Student: I'd like to learn what makes a binder better against this target, a class II aldolase/adducin N-terminal domain-containing protein. The target sequence is: MVIQKWTAKMKPMQRPEFIETLKELNHLYRKHGRVVWSRVHNELYGGHVIFMERDFPDIQTLDTDETHSLEPDIFETKVRLLESVVPGSVVVTHYHAVDMA
The starting design, a 73-residue minibinder, is: MIEVKVILEVKGQPFEVSWLYDKETGVLQVDPYEIFLELYRDYGITMEEFLEAFRKQYPKMKAEARKKVEELQ

The two are predicted to dock like this:
């Protein structure tokens, strides 16, 4: 399992607008059959960093899913989402899930 | 992380696009949003113009990026 983690620093007072836009984005993700963002949370202390994650069974599924990023409705909504974050602060990382069960 | 650069052509002009490869996961990624915002800001390229070019060239860019990654390993 591959986990995609998205992090960014939010602009002051932009969290409500970010969350509303993210809900719209997830709706569009569902419309296009994409894996939606989940586990959305803020940094407990310090800055205005927000984290969110998506899970994929394998890299091939992630690669296929990422092609939908170019759908016009998704792209436009993601650009609007980015208006709520500090430019250049977005970091996307990927992890293999370790089964602890 | 391995960074490789690939050319995207928009309205006949070449732009360098960074693709990132993670050796631990095998993920090859690109961020089209930051590239678009830069091209809009600095060159006035519209979202429609960018998407048309990027979608058309995406398979070629990804294949070229993967080839460049393989040459570095």
């Amino acid at each position: 399992m591959v986990i995609q983690k998205w992090t960014a620093k939010m602009k002051p007072m932009q969290r409500p607008e970010f969350i509303e836009t993210l809900k719209e984005l997830n709706h569009l993700y569902r419309k296009h059959g994409r894996v939606v963002w989940s586990r959305v949370h803020n940094e407990l202390y310090g800055g205005h960093v927000i984290f969110m994650e998506r899970d994929f069974p394998d890299i091939q599924t992630l690669d296929t899913d990422e092609t939908h990023s170019l759908e016009p409705d998704i792209f436009e909504t993601k650009v609007r989402l980015l208006e709520s974050v500090v430019p250049g602060s977005v970091v996307v990382t990927h992890y293999h899930a370790v089964d602890m069960a | 992380m391995i960074e490789v650069k690939v050319i995207l052509e928009v309205k006949g002009q070449p732009f360098e696009v960074s693709w990132l490869y993670d050796k631990e996961t095998g993920v090859l990624q690109v961020d089209p949003y930051e590239i678009f915002l830069e091209l809009y800001r600095d060159y006035g390229i519209t979202m429609e113009e960018f998407l048309e070019a990027f979608r058309k060239q995406y398979p070629k860019m990804k294949a070229e990026a993967r080839k460049k990654v393989e040459e570095l390993q």
How does it sit?

Tutor: Two binder helices do most of the work. From helix 1, Pro32, Tyr33 and Phe36 pack around the target's Phe75, reaching Leu70, Lys78, Val79 and Leu82. From helix 2, Met47, Phe50, Leu51, Phe54, Arg55 and Tyr58 cover Leu70, Pro72, Phe75, Glu76 and Val79, while Lys62 forms a salt bridge with Asp63. At the edge, binder residues 24 to 29 run past the target's His94 and His96. Everything here, poses and outcomes alike, is a model's prediction and not a laboratory result.

Student: Take the first mutant: asparagine in place of Glu24, in the loop, and tryptophan in place of Met47, on helix 2. How does it fare?

Tutor: It is predicted to be strongly deleterious, so the parent stays. Glu24's backbone hydrogen bond to the target's His96 is lost, leaving Asn24 only grazing it. Trp47 still meets Phe75 and gains Pro72, but gives up Glu76 and Val79. Tryptophan's bulk may suit this spot less than methionine's slimmer chain, though the two mutations can't be separated.

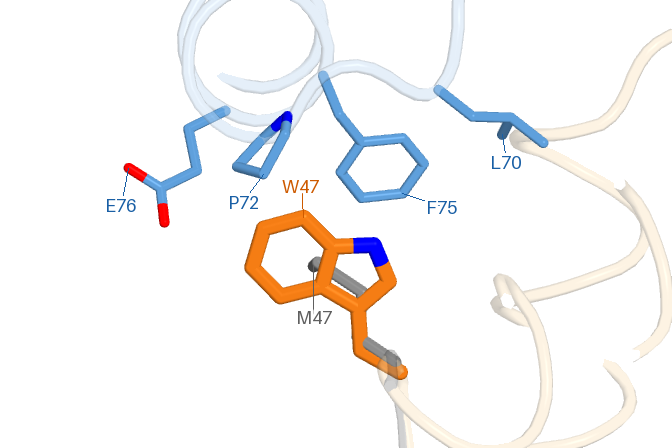
Tryptophan (orange) in place of the binder's Met47 (gray), with the target's Leu70, Pro72, Phe75 and Glu76 in blue. These views use one predicted model apiece and draw its polar contacts as dashes; only those that persist from model to model count as bonds in the text.

Student: What about alanine in place of Glu24, aspartate in place of Phe36 on helix 1, and isoleucine in place of Met47?

Tutor: Predicted affinity decreases sharply, and the parent is unchanged. In the parent, Phe36 packs on the target's Phe75 and Val79, and Met47 on those two plus Glu76. The model can't place the mutant reliably, so there are no new contacts to read. A likely contributor is Asp36, which brings a charge to a greasy patch.

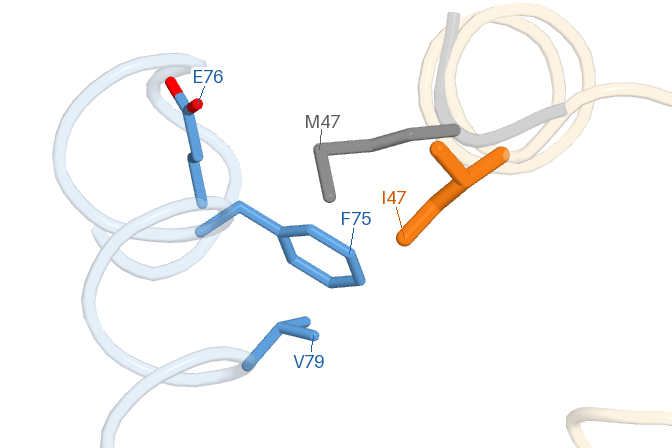
Isoleucine in place of the binder's Met47, with the target's Phe75, Glu76 and Val79.

Student: Next, tryptophan in place of Thr25 in the loop, tryptophan in place of Met47, and isoleucine in place of Arg55 on helix 2?

Tutor: Strongly deleterious, by prediction; the parent holds. Thr25 normally lies against the target's His94 and His96, and Arg55's side chain hydrogen-bonds to the backbone of Leu70. No trustworthy pose emerges for the mutant. Isoleucine can't make Arg55's hydrogen bond, which may be part of the cost, alongside two bulky tryptophans.

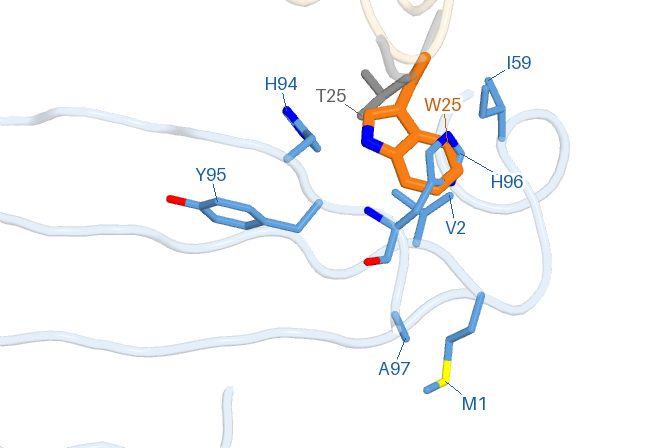
Tryptophan in place of the binder's Thr25, with the target's Met1, Val2, Ile59, His94, Tyr95, His96 and Ala97.

Student: And tyrosine in place of Gly26, on strand 3, with arginine in place of Lys62, near the end of helix 2?

Tutor: This pair is predicted to be neutral, and it isn't carried forward. Tyr26 packs on the target's Ile59, which Gly26 merely brushes. Arg62 keeps the salt bridge with Asp63, as expected when one positive side chain replaces another.

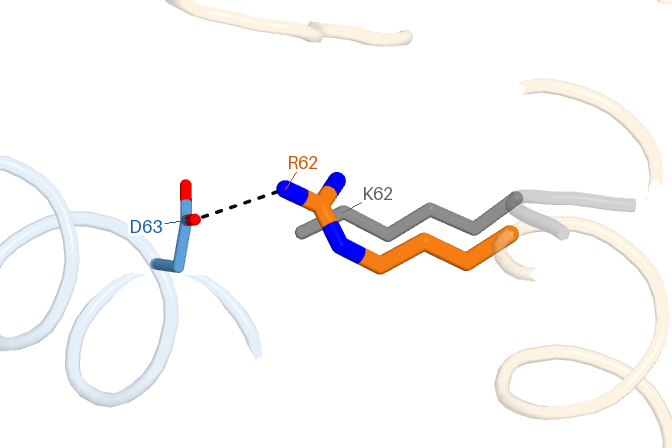
Arginine in place of the binder's Lys62, with the target's Asp63.

Student: Now leucine in place of Val27 on strand 3, methionine in place of Phe54 and phenylalanine in place of Tyr58, both on helix 2?

Tutor: Predicted affinity increases, and all three mutations enter the parent. Val27 touches only the target's His94; Leu27 also reaches Ile59 and Leu62. Met54 and Phe58 stay packed on Leu70, though Pro32 loses its contact there. Leucine's extra length plausibly helps, but the trio is only tested together.

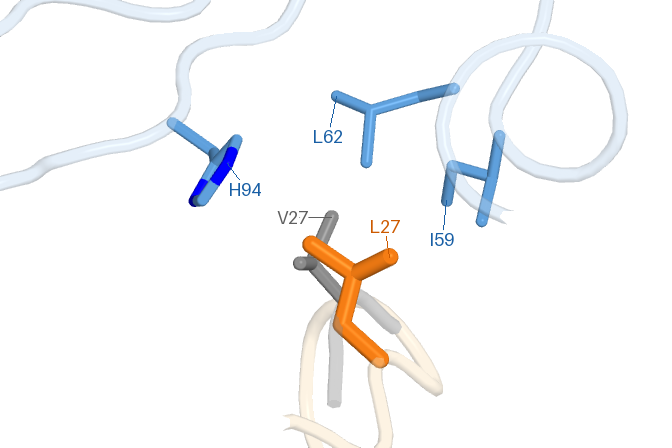
Leucine in place of the binder's Val27, with the target's Ile59, Leu62 and His94.

Student: From that parent, what do phenylalanine in place of Leu27 and valine in place of Phe50, on helix 2, do?

Tutor: They are predicted to be strongly deleterious, so Leu27 and Phe50 remain. Leu27 packs on the target's Ile59, Leu62 and His94, and Phe50 on Phe75. The mutant has no dependable pose. Valine is smaller and lacks an aromatic ring, so it probably covers Phe75 less well; Phe27's share is unclear.

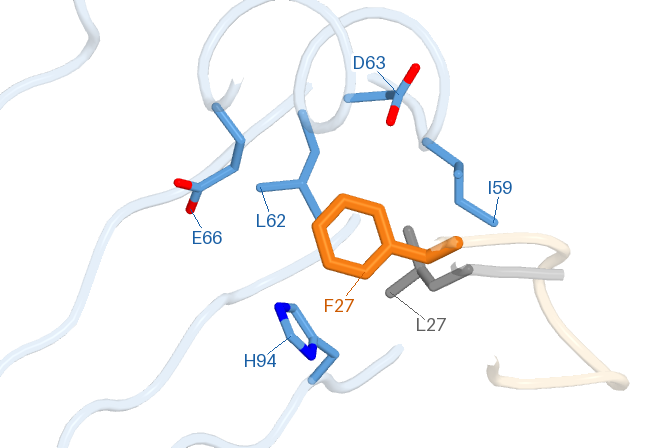
Phenylalanine in place of the binder's Leu27, with the target's Ile59, Leu62, Asp63, Glu66 and His94.

Student: How about isoleucine in place of Thr25, and lysine in place of Tyr40 on helix 1?

Tutor: The mutant is predicted to be beneficial and becomes the parent. Thr25 by now only skims the target's Ile59, whereas Ile25 packs on both Ile59 and His94. Pro32 also regains Leu70. Residue 40 has no steady target contact either way. The greasier side chain at 25 is a reasonable explanation, though not an isolated one.

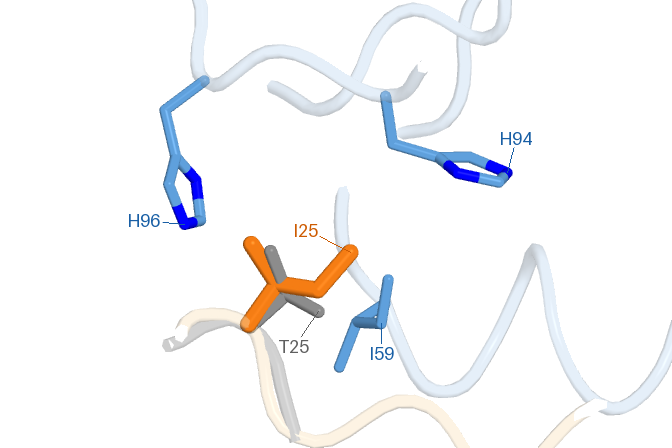
Isoleucine in place of the binder's Thr25, with the target's Ile59, His94 and His96.

Student: Then aspartate in place of Ile25, aspartate in place of Pro32 at helix 1, and arginine in place of Lys62?

Tutor: Predicted affinity falls steeply, and the parent stands. Asp25 barely meets Ile59, His94 and His96 on the target. Asp32 gains a hydrogen bond to Ser69 and still packs on Leu70 and Phe75, while Arg62 keeps its salt bridge with Asp63. Swapping a greasy side chain for a charged one at 25 is the clearest visible loss.

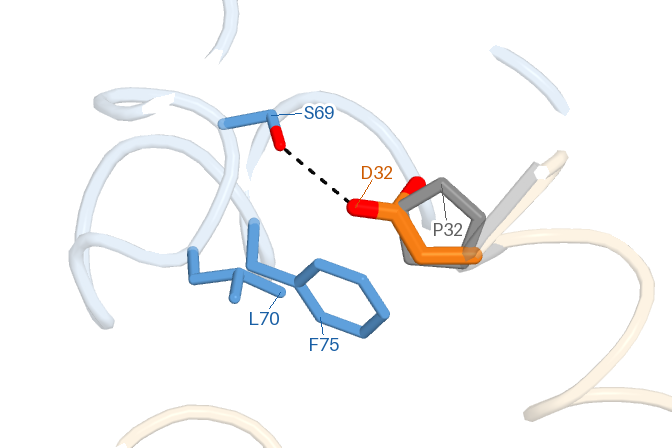
Aspartate in place of the binder's Pro32, with the target's Ser69, Leu70 and Phe75.

Student: What of arginine in place of Gln29, on strand 3, and tyrosine in place of Lys62?

Tutor: Strongly deleterious, the model predicts, so neither is kept. Arg29 packs on the target's His94, which Gln29 hardly contacts in this parent. Tyr62, however, only brushes Asp63. Tyrosine has no positive charge, so the salt bridge disappears, and that probably outweighs the gain at 29.

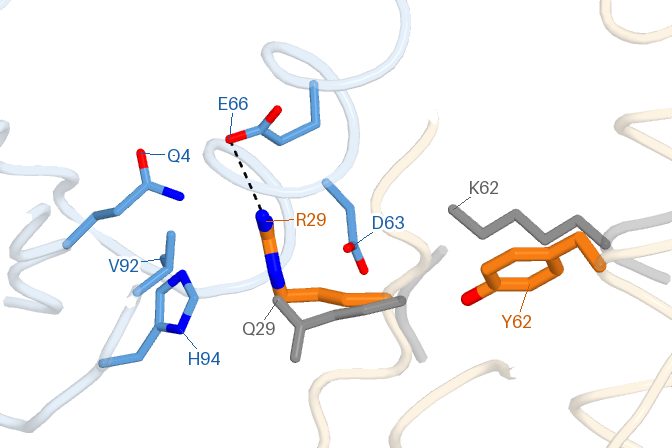
Arginine in place of the binder's Gln29 and tyrosine in place of its Lys62, with the target's Gln4, Asp63, Glu66, Val92 and His94.

Student: And lysine in place of Leu51 with phenylalanine in place of Met54, both on helix 2?

Tutor: This mutant is predicted to be far worse than the parent, which stays. Leu51 packs on the target's Leu70, Pro72 and Phe75, and Met54 on Leu70. The mutant's pose is too uncertain to interpret. Placing lysine's charge among those greasy residues is the likelier problem, since phenylalanine at 54 is what the starting design carries.

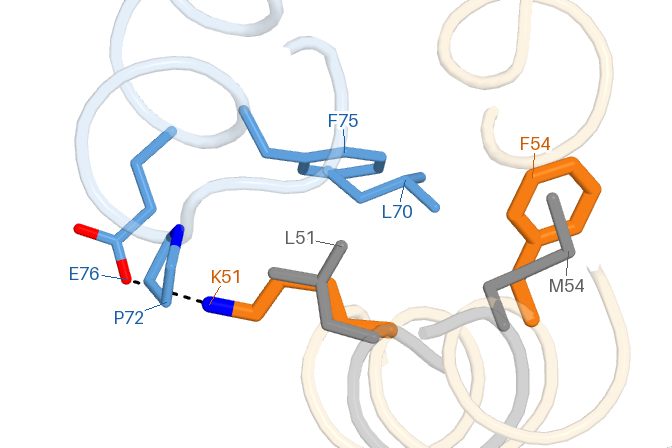
Lysine in place of the binder's Leu51 and phenylalanine in place of its Met54, with the target's Leu70, Pro72, Phe75 and Glu76.

Student: Isoleucine in place of Phe50, isoleucine in place of Met54 and leucine in place of Arg55?

Tutor: A large drop in predicted affinity; the parent is retained. There, Phe50 packs on the target's Phe75, Met54 on Leu70, and Arg55 pairs its hydrogen bond to Leu70's backbone with a salt bridge to Glu71. The model finds no firm pose for the mutant. Leucine can supply neither of Arg55's polar contacts, a probable part of the loss.

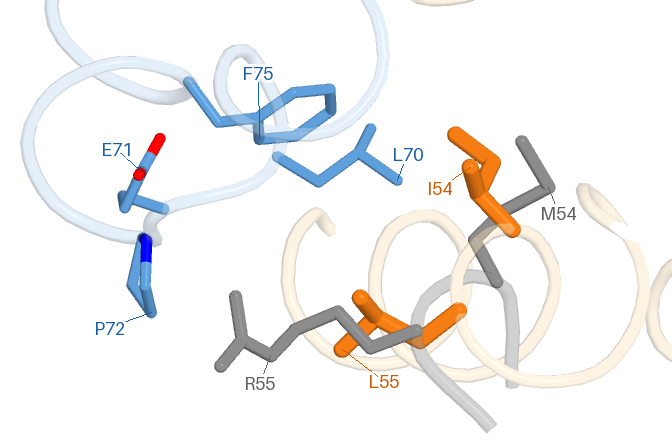
Leucine in place of the binder's Arg55 and isoleucine in place of its Met54, with the target's Leu70, Glu71, Pro72 and Phe75.

Student: What about isoleucine in place of Leu20 on strand 2, alanine in place of Leu37 on helix 1, and serine in place of Lys60 on helix 2?

Tutor: Predicted to be beneficial, and all three join the parent. The contacts don't say why: residues 20 and 60 have no steady contact with the target before or after, and Leu37 loses only a faint touch on Val79.

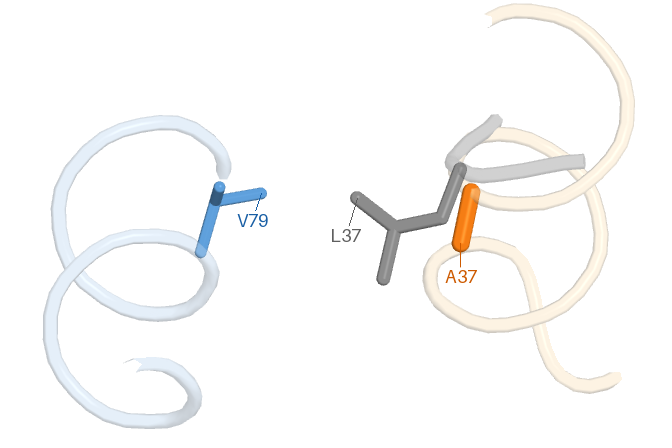
Alanine in place of the binder's Leu37, with the target's Val79.

Student: Glutamate in place of Ser18 on strand 2, lysine in place of Gly26, and valine in place of Tyr33 on helix 1?

Tutor: They are predicted to be deleterious, so the parent is kept. Val33 still packs on the target's Phe75, Lys78 and Leu82, and adds Val79. Elsewhere, Pro32 loses Phe75 and residue 26 loses its light touch on Ile59. Residue 18 makes no steady contact. These small changes don't fully account for the drop.

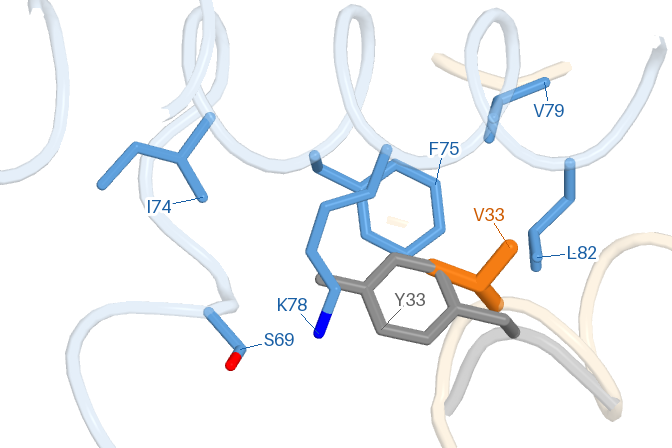
Valine in place of the binder's Tyr33, with the target's Ser69, Ile74, Phe75, Lys78, Val79 and Leu82.

Student: Isoleucine in place of Tyr33, with tyrosine in place of Leu51?

Tutor: Predicted affinity decreases greatly, and the parent remains. Tyr33 packs on the target's Phe75, Lys78 and Leu82; Leu51 on Leu70, Pro72 and Phe75. With no reliable mutant pose, the blame can't be divided. Tyrosine is bulkier and more polar than leucine, so it may fit poorly at 51.

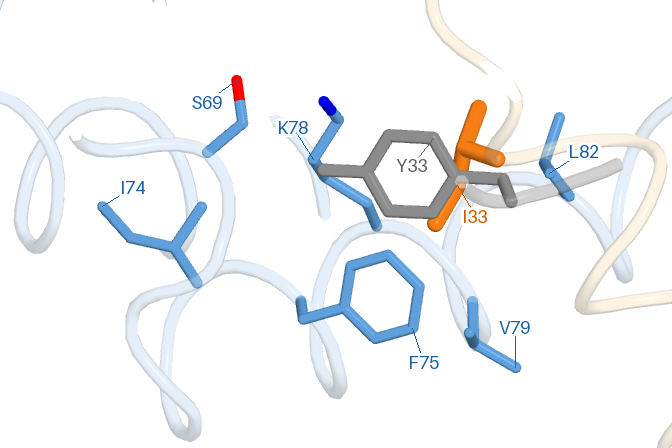
Isoleucine in place of the binder's Tyr33, with the target's Ser69, Ile74, Phe75, Lys78, Val79 and Leu82.

Student: Lysine in place of Arg55 and alanine in place of Lys62?

Tutor: Strongly deleterious by prediction; both original residues stay. Lys55 keeps its packing on the target's Leu70 and its salt bridge with Glu71, but loses the hydrogen bond to Leu70's backbone. Ala62, uncharged, loses the salt bridge with Asp63. The pose shifts too: strand 3 gains contacts with Thr93 and His94, while Leu27 leaves Ile59 and Leu62. Losing polar contacts at both positions is a plausible cause.

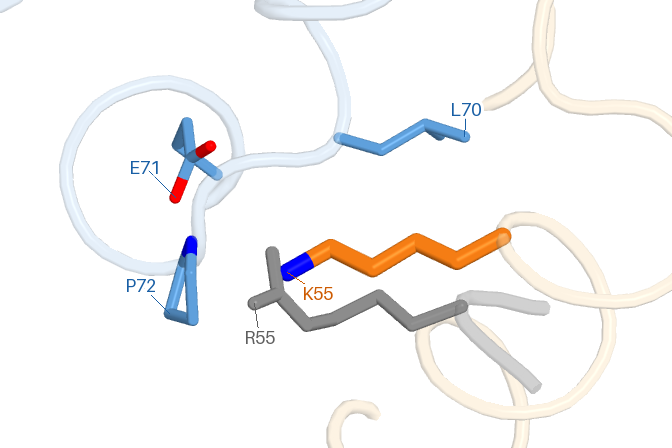
Lysine in place of the binder's Arg55, with the target's Leu70, Glu71 and Pro72.

Student: And isoleucine in place of Leu28 on strand 3, isoleucine in place of Tyr33, and valine in place of Phe50?

Tutor: The mutant is predicted to be strongly deleterious, leaving the parent in place. Leu28 only grazes the target's Asp63, but Tyr33 and Phe50 both pack on Phe75. No confident arrangement is modelled for the mutant. Losing two aromatic rings beside Phe75 may explain much of it.

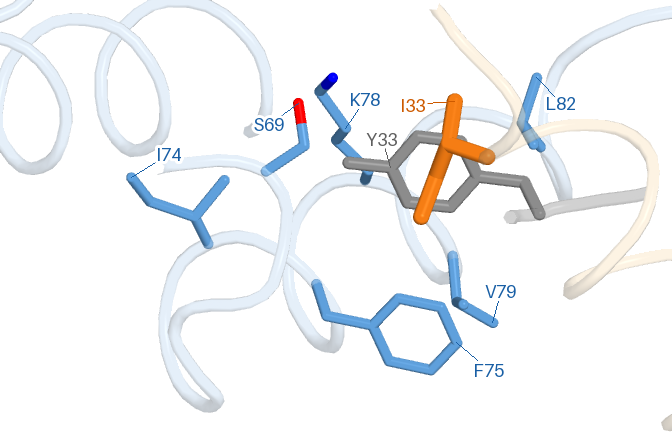
Isoleucine in place of the binder's Tyr33, with the target's Ser69, Ile74, Phe75, Lys78, Val79 and Leu82.

Student: So which design ends up best?

Tutor: The parent that survives that last comparison. It carries Ile20, Ile25, Leu27, Ala37, Lys40, Met54, Phe58 and Ser60, and is predicted to be far better than the start. Its sequence is: MIEVKVILEVKGQPFEVSWIYDKEIGLLQVDPYEIFAELKRDYGITMEEFLEAMRKQFPSMKAEARKKVEELQ

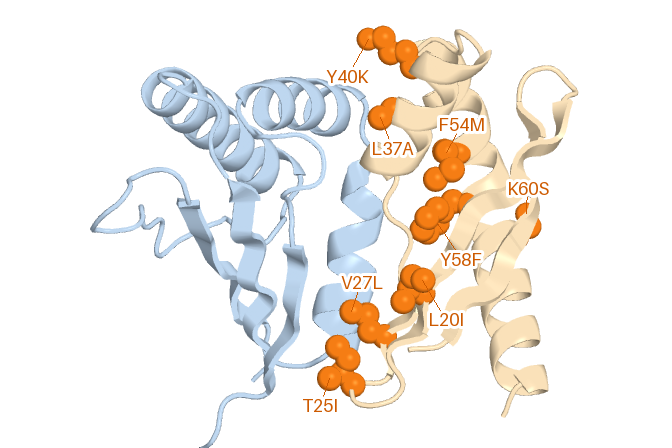
The whole final complex, with the target in pale blue, the binder in pale orange, and the side chains that differ from the start as orange spheres.

Student: What does this target want from a binder, then?

Tutor: The predictions favor a greasy core around the target's Leu70 and Phe75: Pro32, Tyr33, Phe36, Met47, Phe50, Leu51, Met54 and Phe58. They disfavor valine or isoleucine at 33 and 50, tryptophan or isoleucine at 47, and lysine or tyrosine at 51. Charge at 32 or 36 also appears only in losing mutants.

At the edge, they favor medium-sized greasy side chains, Ile25 and Leu27, against Ile59, Leu62 and His94; tryptophan or aspartate at 25 and phenylalanine at 27 accompany large losses.

Around the core, they favor polar anchors: arginine at 55 for Leu70's backbone and Glu71, and a positive charge at 62 for Asp63, where arginine preserves the salt bridge but tyrosine and alanine don't.

Keep some doubt, because every mutant combines mutations and none of these positions is tested alone. The gain from the changes at 20, 37 and 60 also shows that contacts don't explain everything.